# An antibody Fv on the helices of an acylphosphatase

The surface this antibody covers is mostly helical: two helices and their neighbouring loops, where tryptophans sit among charged side chains. It belongs to an acylphosphatase from Gordonia sp. Every structure and binding effect here is inferred by computation, and none has been observed.

Target sequence: MSATQQRLTAWVHGHVQGVGFRWWTRSRALELGLVGYAANQADGRVLVVAEGPRADLDQLVDWLRNGNTPGQVTLVVDDFSVARRDLQGFHER

Starting Fv: VH: EVQLQQSGPELVKPGASVKMSCKASGYDFTDLVIHWVKQKPGQGLEWIGYIFLYFGNTKYNEKFKGKATLTSDKSSSTAYMELSSLTSEDSAVYYCARGFSGAYWGQGTLVTVSA VL: DIVMTQSPATLSVTPGDRVSLSCRASQSIGRSLHWYRQKSHESPRLLIKYATTLQSGIPSRFSGSGSGSDFTLSINSVEPEDVGVYYCQNDRKVPYTFGSGTKLEIK

This is the structural model for those sequences.
């Protein structure tokens, strides 16, 4: 088990569905070598789940908060936990 | 293999407009965004803006708002840039690049604005 | 706008020299920094993405370091093919500005 591998769970609020946000997130995550997914939620949020080194996950969170995303992000609620290593690739859902 | 093929050189008069293309082929997972970059002869690189090829969403450098218009045609995997109200300051090579880190670059389109 | 300041503007070297090219951002950009080389009459080519990640096909003599606002591209033994202009670019916030470049030339 890598000491630096973690799991990010991020709830992204705002005008983030139907605007290319999940694809933007996928492109950014793949550039960092992260695995996971970005999924539209019924309440209008996007759930971002990613696994990889903490520094890369922190970079992804910074982009979600500050990085000129498609649409308009109003709040990111993030949580870190132990990597489950049950993810492959990075997908929009 | 990812390739970006840009349209050929343009010789245009001041005050006119020009529209150039950037056709993408050989998709990979980072190919959703196309950047446009200006390079005047003997000078550095200047970021114009980007477009998401599939969704058509754009972001611009404020310096180029009103000068450059980015569009795309997802069915042909082609991004376009139109430059309006051309002046000699617009004479440059214009590159398209794919991916946030610019992993793939087109060969450039030379625009020459001459009376 | 984030200003990217590169130094030196020109670097004249002998093959085999170890060199370092500096890029400084006017505000923290984390690791959102890319390095390109542009040879005469060619498109820019990505060397290093996200400050430290060497691209496939780029010789291992190239390396990148730094985070925040102070970044370095290193070439541990310069070869004649390395001549060109080196640019850094921020991609943390629009506009995704480039530095003014460092010209690497052989004495």
């Amino acid at each position: 088990m890598s000491a630096t591998q973690q799991r990010l769970t991020a709830w992204v609020h705002g005008h983030v569905q139907g605007v290319g946000f999940r694809w933007w997130t996928r492109s950014r995550a793949l550039e960092l070598g992260l695995v996971g997914y970005a999924a539209n939620q019924a309440d209008g949020r996007v759930l971002v789940v990613a696994e990889g080194p903490r520094a890369d996950l922190d970079q992804l969170v910074d982009w979600l908060r500050n990085g000129n995303t498609p649409g308009q992000v109003t709040l990111v609620v993030d949580d870190f936990s132990v990597a489950r290593r049950d993810l492959q690739g990075f997908h929009e859902r | 293999e990812v390739q970006l093929q840009q349209s050929g050189p343009e010789l245009v008069k001041p005050g006119a407009s020009v529209k150039m293309s950037c056709k993408a082929s050989g998709y990979d997972f980072t190919d959703l965004v196309i950047h446009w970059v200006k390079q005047k002869p003997g000078q550095g690189l200047e970021w114009i803006g980007y477009i998401f090829l599939y969704f058509g969403n754009t972001k611009y450098n404020e310096k180029f708002k009103g000068k450059a218009t980015l569009t795309s045609d997802k069915s042909s995997s082609t991004a376009y840039m139109e430059l309006s109200s051309l002046t000699s300051e617009d004479s440059a090579v214009y590159y398209c690049a794919r991916g946030f880190s610019g992993a793939y670059w087109g060969q450039g389109t030379l625009v020459t604005v001459s009376a | 706008d984030i200003v990217m300041t590169q130094s030196p503007a020109t670097l004249s070297v002998t093959p085999g020299d170890r060199v370092s090219l500096s890029c400084r951002a006017s505000q923290s950009i984390g690791r959102s920094l890319h390095w390109y080389r542009q040879k005469s009459h060619e498109s820019p080519r990505l060397l290093i993405k996200y400050a430290t990640t060497l691209q496939s096909g780029i010789p291992s003599r190239f390396s990148g370091s730094g985070s925040g606002s102070d970044f370095t591209l290193s070439i541990n033994s310069v070869e004649p093919e390395d001549v060109g202009v080196y640019y850094c670019q921020n991609d943390r916030k629009v506009p995704y500005t480039f530095g003014s470049g460092t010209k690497l030339e052989i004495k």

Binder residues carry HC (heavy chain) or LC (light chain), and residues without a prefix are the target's. Numbering is sequential along each chain and follows no antibody scheme. Each candidate makes one substitution in the incumbent, the best design so far, and is compared with it.

## CDR-H2 and the Trp23 patch

HC Phe55 rests against Gly20 and Trp23. If we introduce HC Phe55Asn, does predicted binding go down?

Prediction: no, it goes up, and this candidate becomes the incumbent. The asparagine only grazes those two residues, so the gain does not come from extra packing. A small polar group may simply fit more easily beside the target's loop.

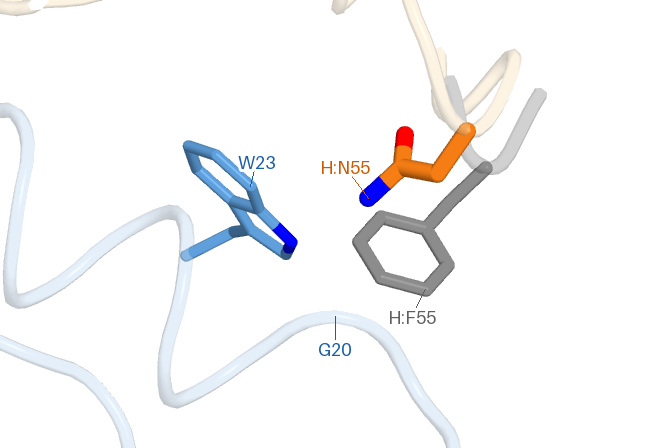
HC Phe55Asn beside Gly20 and Trp23, with the old side chain gray, the new one orange and target residues blue. In every panel, a dashed line is a polar contact in that particular model; only those that persist from model to model count as bonds in the text.

HC Lys59 lies against Asn68. Does modelled binding get worse or better with HC Lys59His?

Prediction: worse, most likely, so the lysine stays. Histidine hardly reaches Asn68, although HC Phe52 gains contact with Trp23. A long, flexible side chain probably follows this loop better than a short ring can.

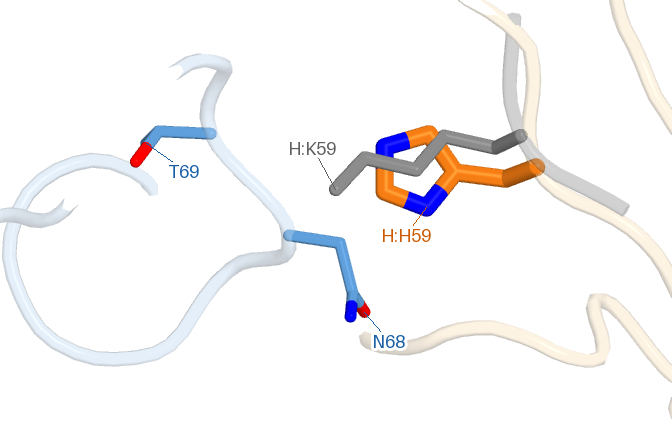
HC Lys59His near Asn68 and Thr69.

HC Tyr50 just brushes Trp24 and Asn68. Does HC Tyr50Thr push predicted affinity up or down?

Prediction: down, by a lot, and the incumbent stands. Threonine makes no lasting target contact. HC Phe52 loses Trp24 and Ser27, and HC Asn57 loses its hydrogen bond to the Val19 backbone. New contacts, from HC Tyr54 to Gly20 and LC Tyr50 to Arg28, do not compensate. The tyrosine ring seems to hold its neighbours in position.

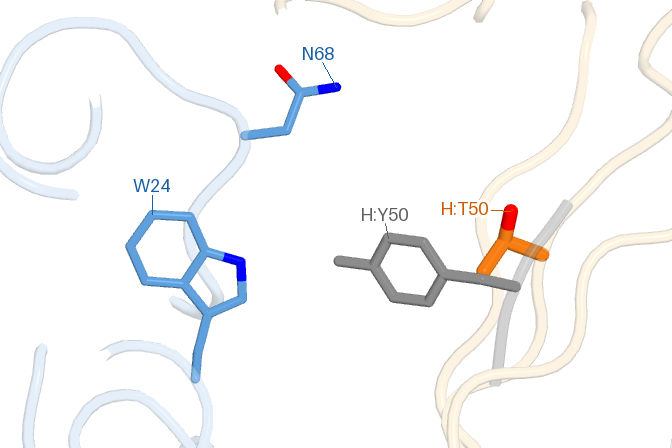
HC Tyr50Thr with Trp24 and Asn68.

## Around the target's Glu31

HC Gly99, in CDR-H3, makes only glancing contact with Glu31. Should we expect HC Gly99Ala to leave binding intact, or change it?

Prediction: change it, much for the worse, so glycine is kept. Alanine touches Glu31 just as lightly, and the contacts offer no explanation. Perhaps the loop needs glycine's backbone freedom or has no room for a methyl group.

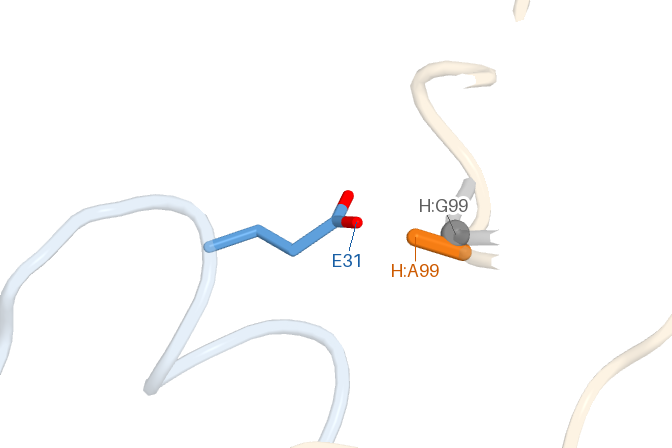
HC Gly99Ala next to Glu31.

LC Lys49 is a framework residue at the fringe of Glu31. Does LC Lys49Glu disrupt the modelled association?

Prediction: yes, severely, and the candidate is dropped. It cannot be placed on the target with confidence. The swap puts a negative charge near another, so repulsion is a plausible cause.

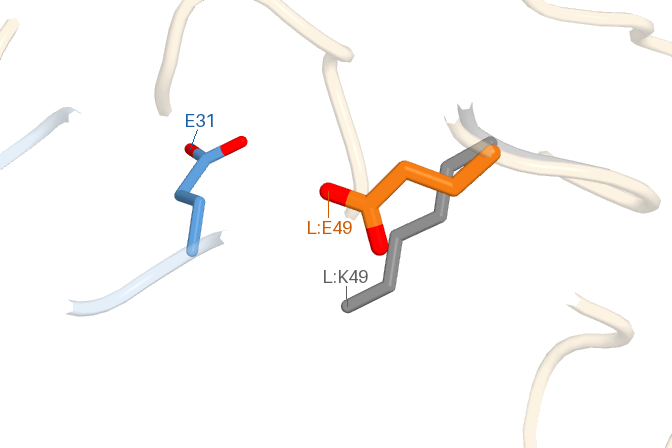
LC Lys49Glu near Glu31, with the variant overlaid on the earlier design's pose.

LC Tyr50, in CDR-L2, hydrogen bonds to Glu31 and packs against Glu31, Leu32 and Trp63. What would you expect from LC Tyr50Phe?

Prediction: expect much weaker binding, so the tyrosine remains. Phenylalanine still meets Glu31 and Leu32, but the hydrogen bond and the Trp63 contact go, as does a backbone hydrogen bond from LC Val94 to Asn68. One possibility is that a bulky ring sits poorly against a carboxylate when it has no hydroxyl to offer.

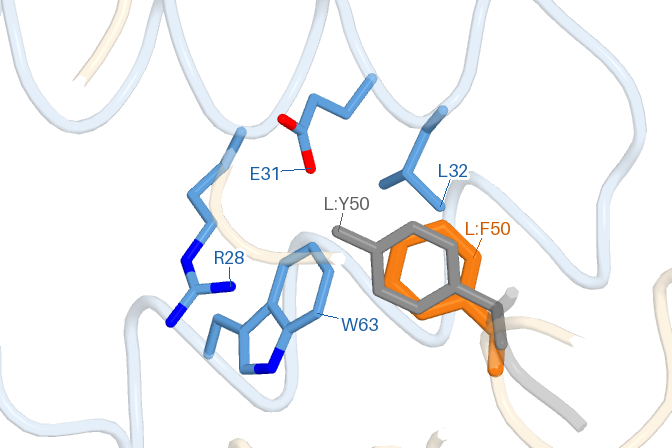
LC Tyr50Phe among Arg28, Glu31, Leu32 and Trp63.

## CDR-L3, from Asp62 to Arg28

LC Arg92 forms a salt bridge with Asp62. If we introduce LC Arg92Tyr, does predicted binding go down?

Prediction: no, it rises, making this the new incumbent. Tyrosine hydrogen bonds to Asp62 and packs against both Asp62 and Trp63. LC Lys93 gains a hydrogen bond to the Asn66 backbone, while HC Phe100 trades its backbone hydrogen bond to Glu31 for packing. Keeping a polar link while covering a tryptophan is probably worth more here than the charge pair.

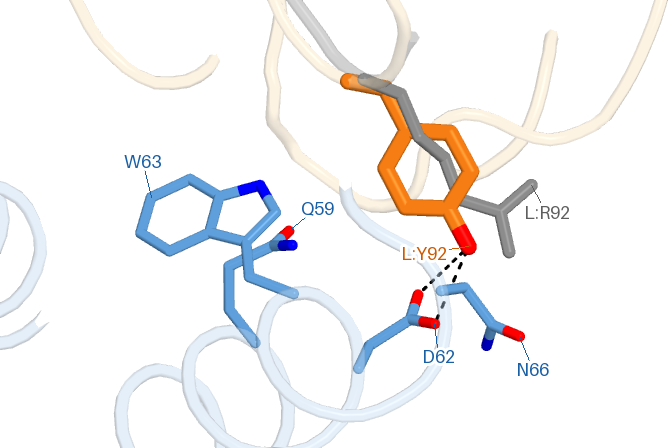
LC Arg92Tyr with Gln59, Asp62, Trp63 and Asn66.

LC Val94 packs on Asn68 and hydrogen bonds to it through the backbone. Does modelled binding get worse or better with LC Val94Ile?

Prediction: most likely neither, and valine is retained. Isoleucine preserves both interactions, though HC Lys59 stops packing on Asn68. Either branched side chain can support a backbone bond, and the extra carbon apparently adds little.

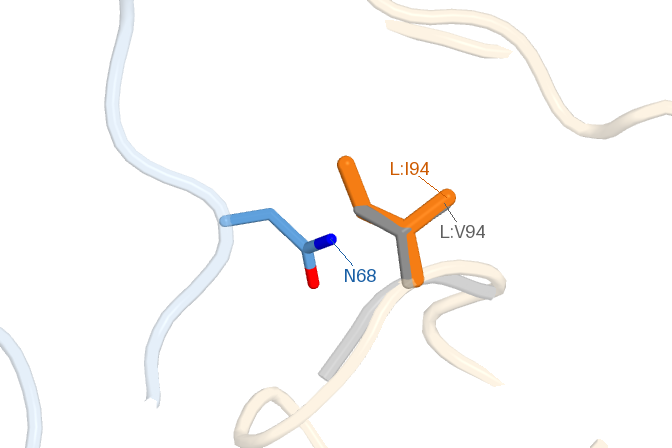
LC Val94Ile against Asn68.

LC Tyr96 hydrogen bonds to Arg28. Does LC Tyr96Leu push predicted affinity up or down?

Prediction: sharply down, leaving the incumbent in place. Leucine has no stable contact with the target. LC Tyr50 and the HC Ser101 backbone each lose a hydrogen bond to Glu31, and HC Phe52 shifts from Ser27 to Trp23. The link to Arg28 may help align both chains on this helix.

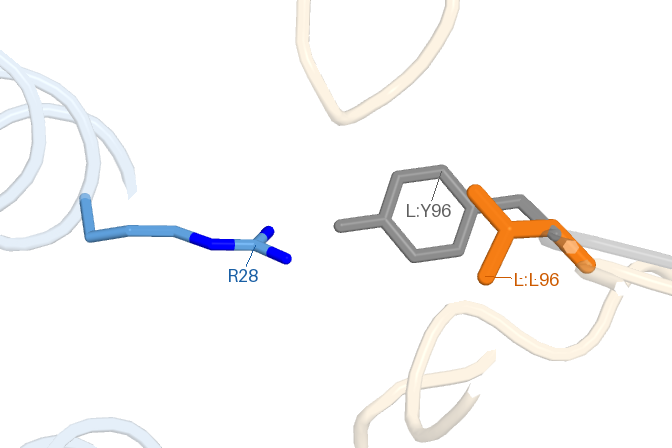
LC Tyr96Leu facing Arg28.

## Along the helix from Glu31 to Trp23

LC Tyr50 still bonds to Glu31 and packs against it, Leu32 and Trp63. Should we expect LC Tyr50Val to leave binding intact, or change it?

Prediction: leave it about intact, which does not displace the incumbent. Valine touches only Leu32, and LC Tyr92 adds a hydrogen bond to Asn66. The hydroxyl at LC position 50 therefore looks dispensable. Valine may avoid phenylalanine's penalty by staying clear of Glu31, but the two were tried in different incumbents, so that reading is tentative.

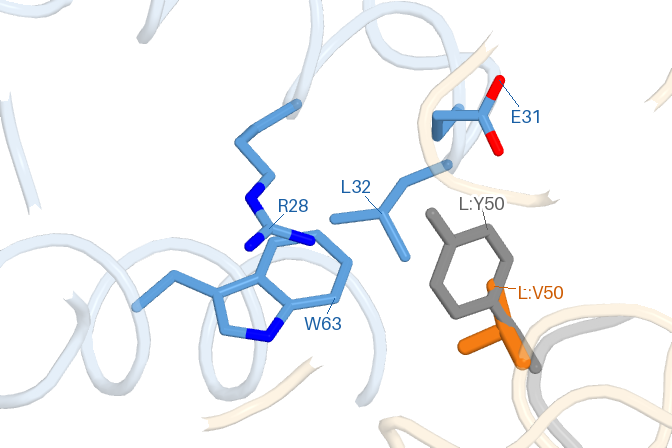
LC Tyr50Val with Arg28, Glu31, Leu32 and Trp63.

HC Ser101, in CDR-H3, hydrogen bonds to Glu31 through both side chain and backbone. Does HC Ser101His disrupt the modelled association?

Prediction: yes, badly, so serine stays. No reliable bound arrangement emerges. Histidine can donate a hydrogen bond too, but its ring is probably too large for such a close approach.

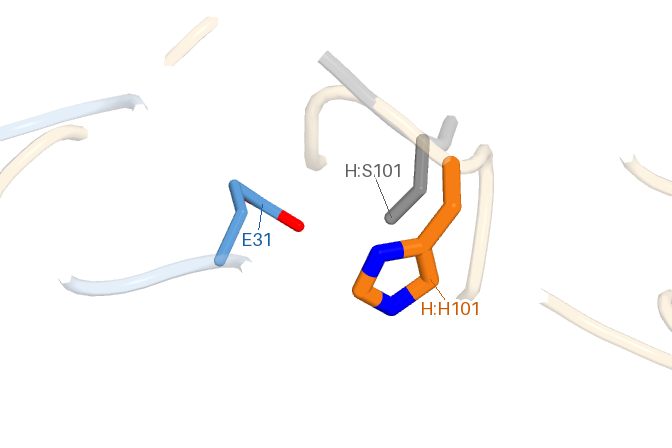
HC Ser101His at Glu31.

HC Tyr54, in CDR-H2, leans on Trp23. What would you expect from HC Tyr54Asn?

Prediction: expect stronger binding, probably, and the candidate takes over as incumbent. Asparagine still packs on Trp23, and HC Asn57 now reaches Pro70. The smaller side chain may let the loop settle closer to the target.

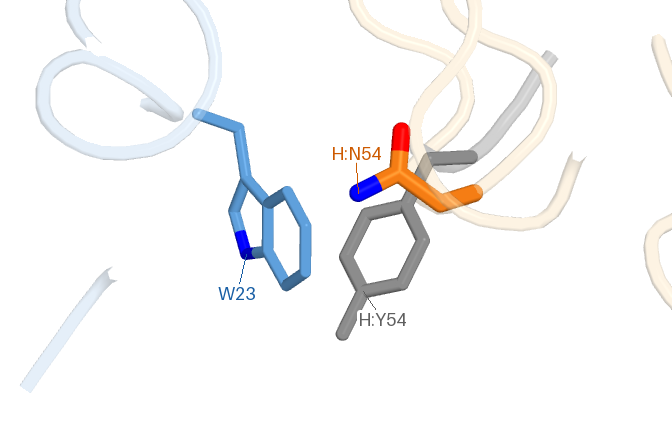
HC Tyr54Asn against Trp23.

HC Asn55 lightly touches Gly20 and Trp23. If we restore the original ring with HC Asn55Phe, now beside HC Asn54, does predicted binding go down?

Prediction: yes, it drops, so asparagine is kept. Phenylalanine spreads across Gly18, Val19, Gly20 and Trp23, but HC Asn57 loses its hydrogen bond to the Val19 backbone. That bond coexisted with phenylalanine in the starting design, so its loss is at most part of the explanation. In both settings, more packing here goes with weaker predicted binding.

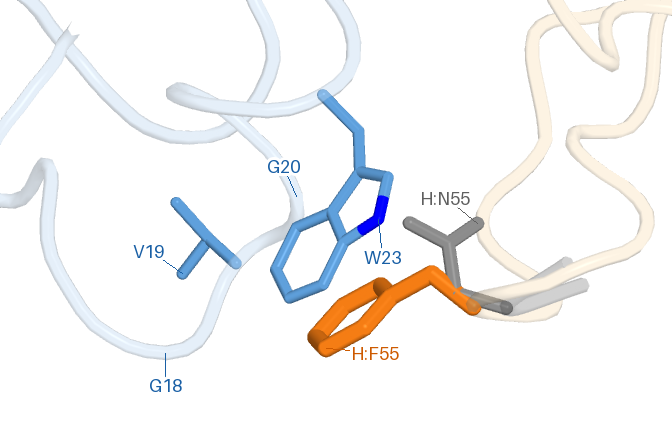
HC Asn55Phe beside Gly18, Val19, Gly20 and Trp23.

## The light chain at Asp56 and Arg28

LC Arg31, in CDR-L1, makes a salt bridge with Asp56. Does modelled binding get worse or better with LC Arg31Tyr?

Prediction: much worse, most likely, and the incumbent holds. The complex has no dependable pose, so new contacts cannot be read. The same swap helped at LC position 92, but Asp56 may need a positive partner in a way that Asp62 does not.

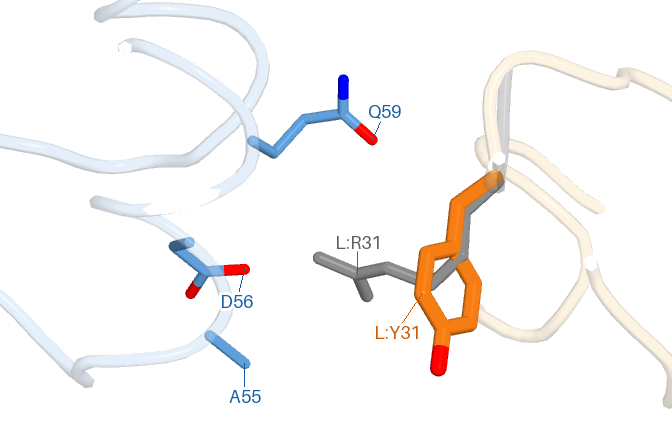
LC Arg31Tyr near Ala55, Asp56 and Gln59, with the variant overlaid on the earlier design's pose.

LC Asp91, in CDR-L3, holds Arg28 by a salt bridge and a backbone hydrogen bond. Does LC Asp91Pro push predicted affinity up or down?

Prediction: far down, so aspartate remains. How this candidate would sit on the target is uncertain. Proline removes the charge and constrains the backbone at once, and either change could be responsible.

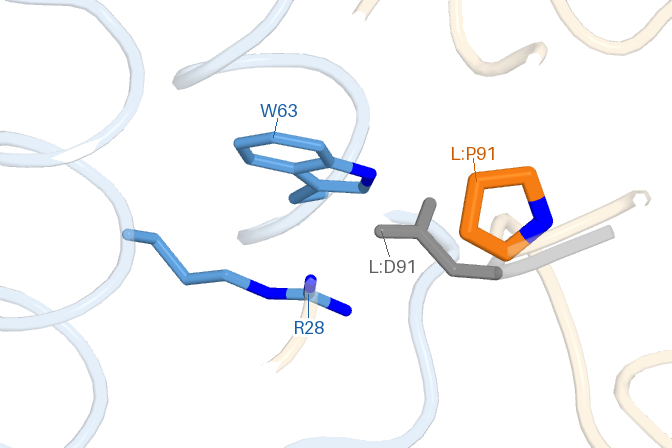
LC Asp91Pro with Arg28 and Trp63.

LC Arg31 is still paired with Asp56. Should we expect LC Arg31Gln to leave binding intact, or change it?

Prediction: change it, greatly for the worse, and arginine stays. Glutamine merely skims Gln59. LC Ser32 gains a hydrogen bond to Gln59, and HC Phe100 swaps packing on Glu31 for a backbone bond, but HC Asn57 loses Pro70 and HC Lys59 loses its bond to the Thr69 backbone. Two quite different neutral replacements fare poorly, which points to the salt bridge.

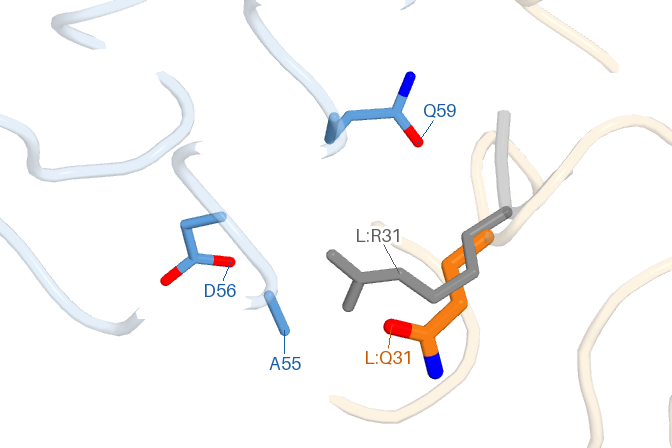
LC Arg31Gln near Ala55, Asp56 and Gln59.

## The whole interface

The best design is HC Tyr54Asn + HC Phe55Asn + LC Arg92Tyr. Its predicted binding is far better than the starting design's, and its interface is modelled with confidence.

Final Fv: VH: EVQLQQSGPELVKPGASVKMSCKASGYDFTDLVIHWVKQKPGQGLEWIGYIFLNNGNTKYNEKFKGKATLTSDKSSSTAYMELSSLTSEDSAVYYCARGFSGAYWGQGTLVTVSA VL: DIVMTQSPATLSVTPGDRVSLSCRASQSIGRSLHWYRQKSHESPRLLIKYATTLQSGIPSRFSGSGSGSDFTLSINSVEPEDVGVYYCQNDYKVPYTFGSGTKLEIK

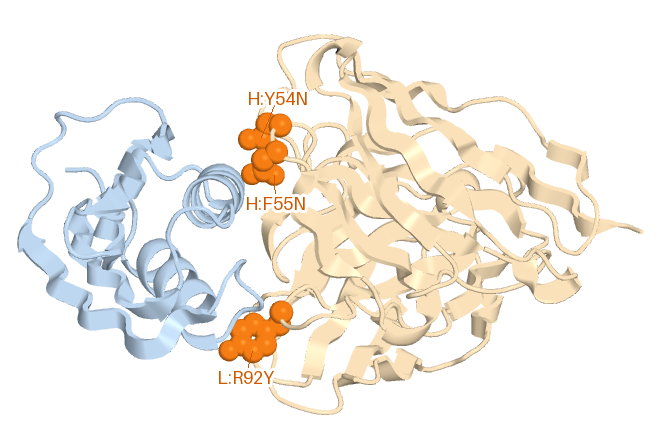
The final complex, with the target pale blue, the binder pale orange and the side chains that differ from the start as orange spheres.

The predictions favor a polar core built around Arg28 and Glu31. Arg28 is best met by acidic LC Asp91 and the hydroxyl of LC Tyr96. Glu31 suits a small hydrogen bond donor at HC Ser101, with HC Gly99 and positive LC Lys49 nearby. On the other helix, Asp56 favors the charge of LC Arg31, while Asp62 and Trp63 favor LC Tyr92, which both bonds and packs.

Near Gly20 and Trp23, the predictions prefer asparagines to rings at HC positions 54 and 55. They also favor keeping the ring of HC Tyr50, which seems to support CDR-H2, and the reach of HC Lys59 toward Asn68. There is some latitude in the light chain, where position 94 accepts valine or isoleucine and position 50 accepts tyrosine or valine.

The changes they disfavor include extra bulk in CDR-H3 beside Glu31, an acid at LC position 49, phenylalanine at LC position 50, and removing the partners of Arg28 or Asp56.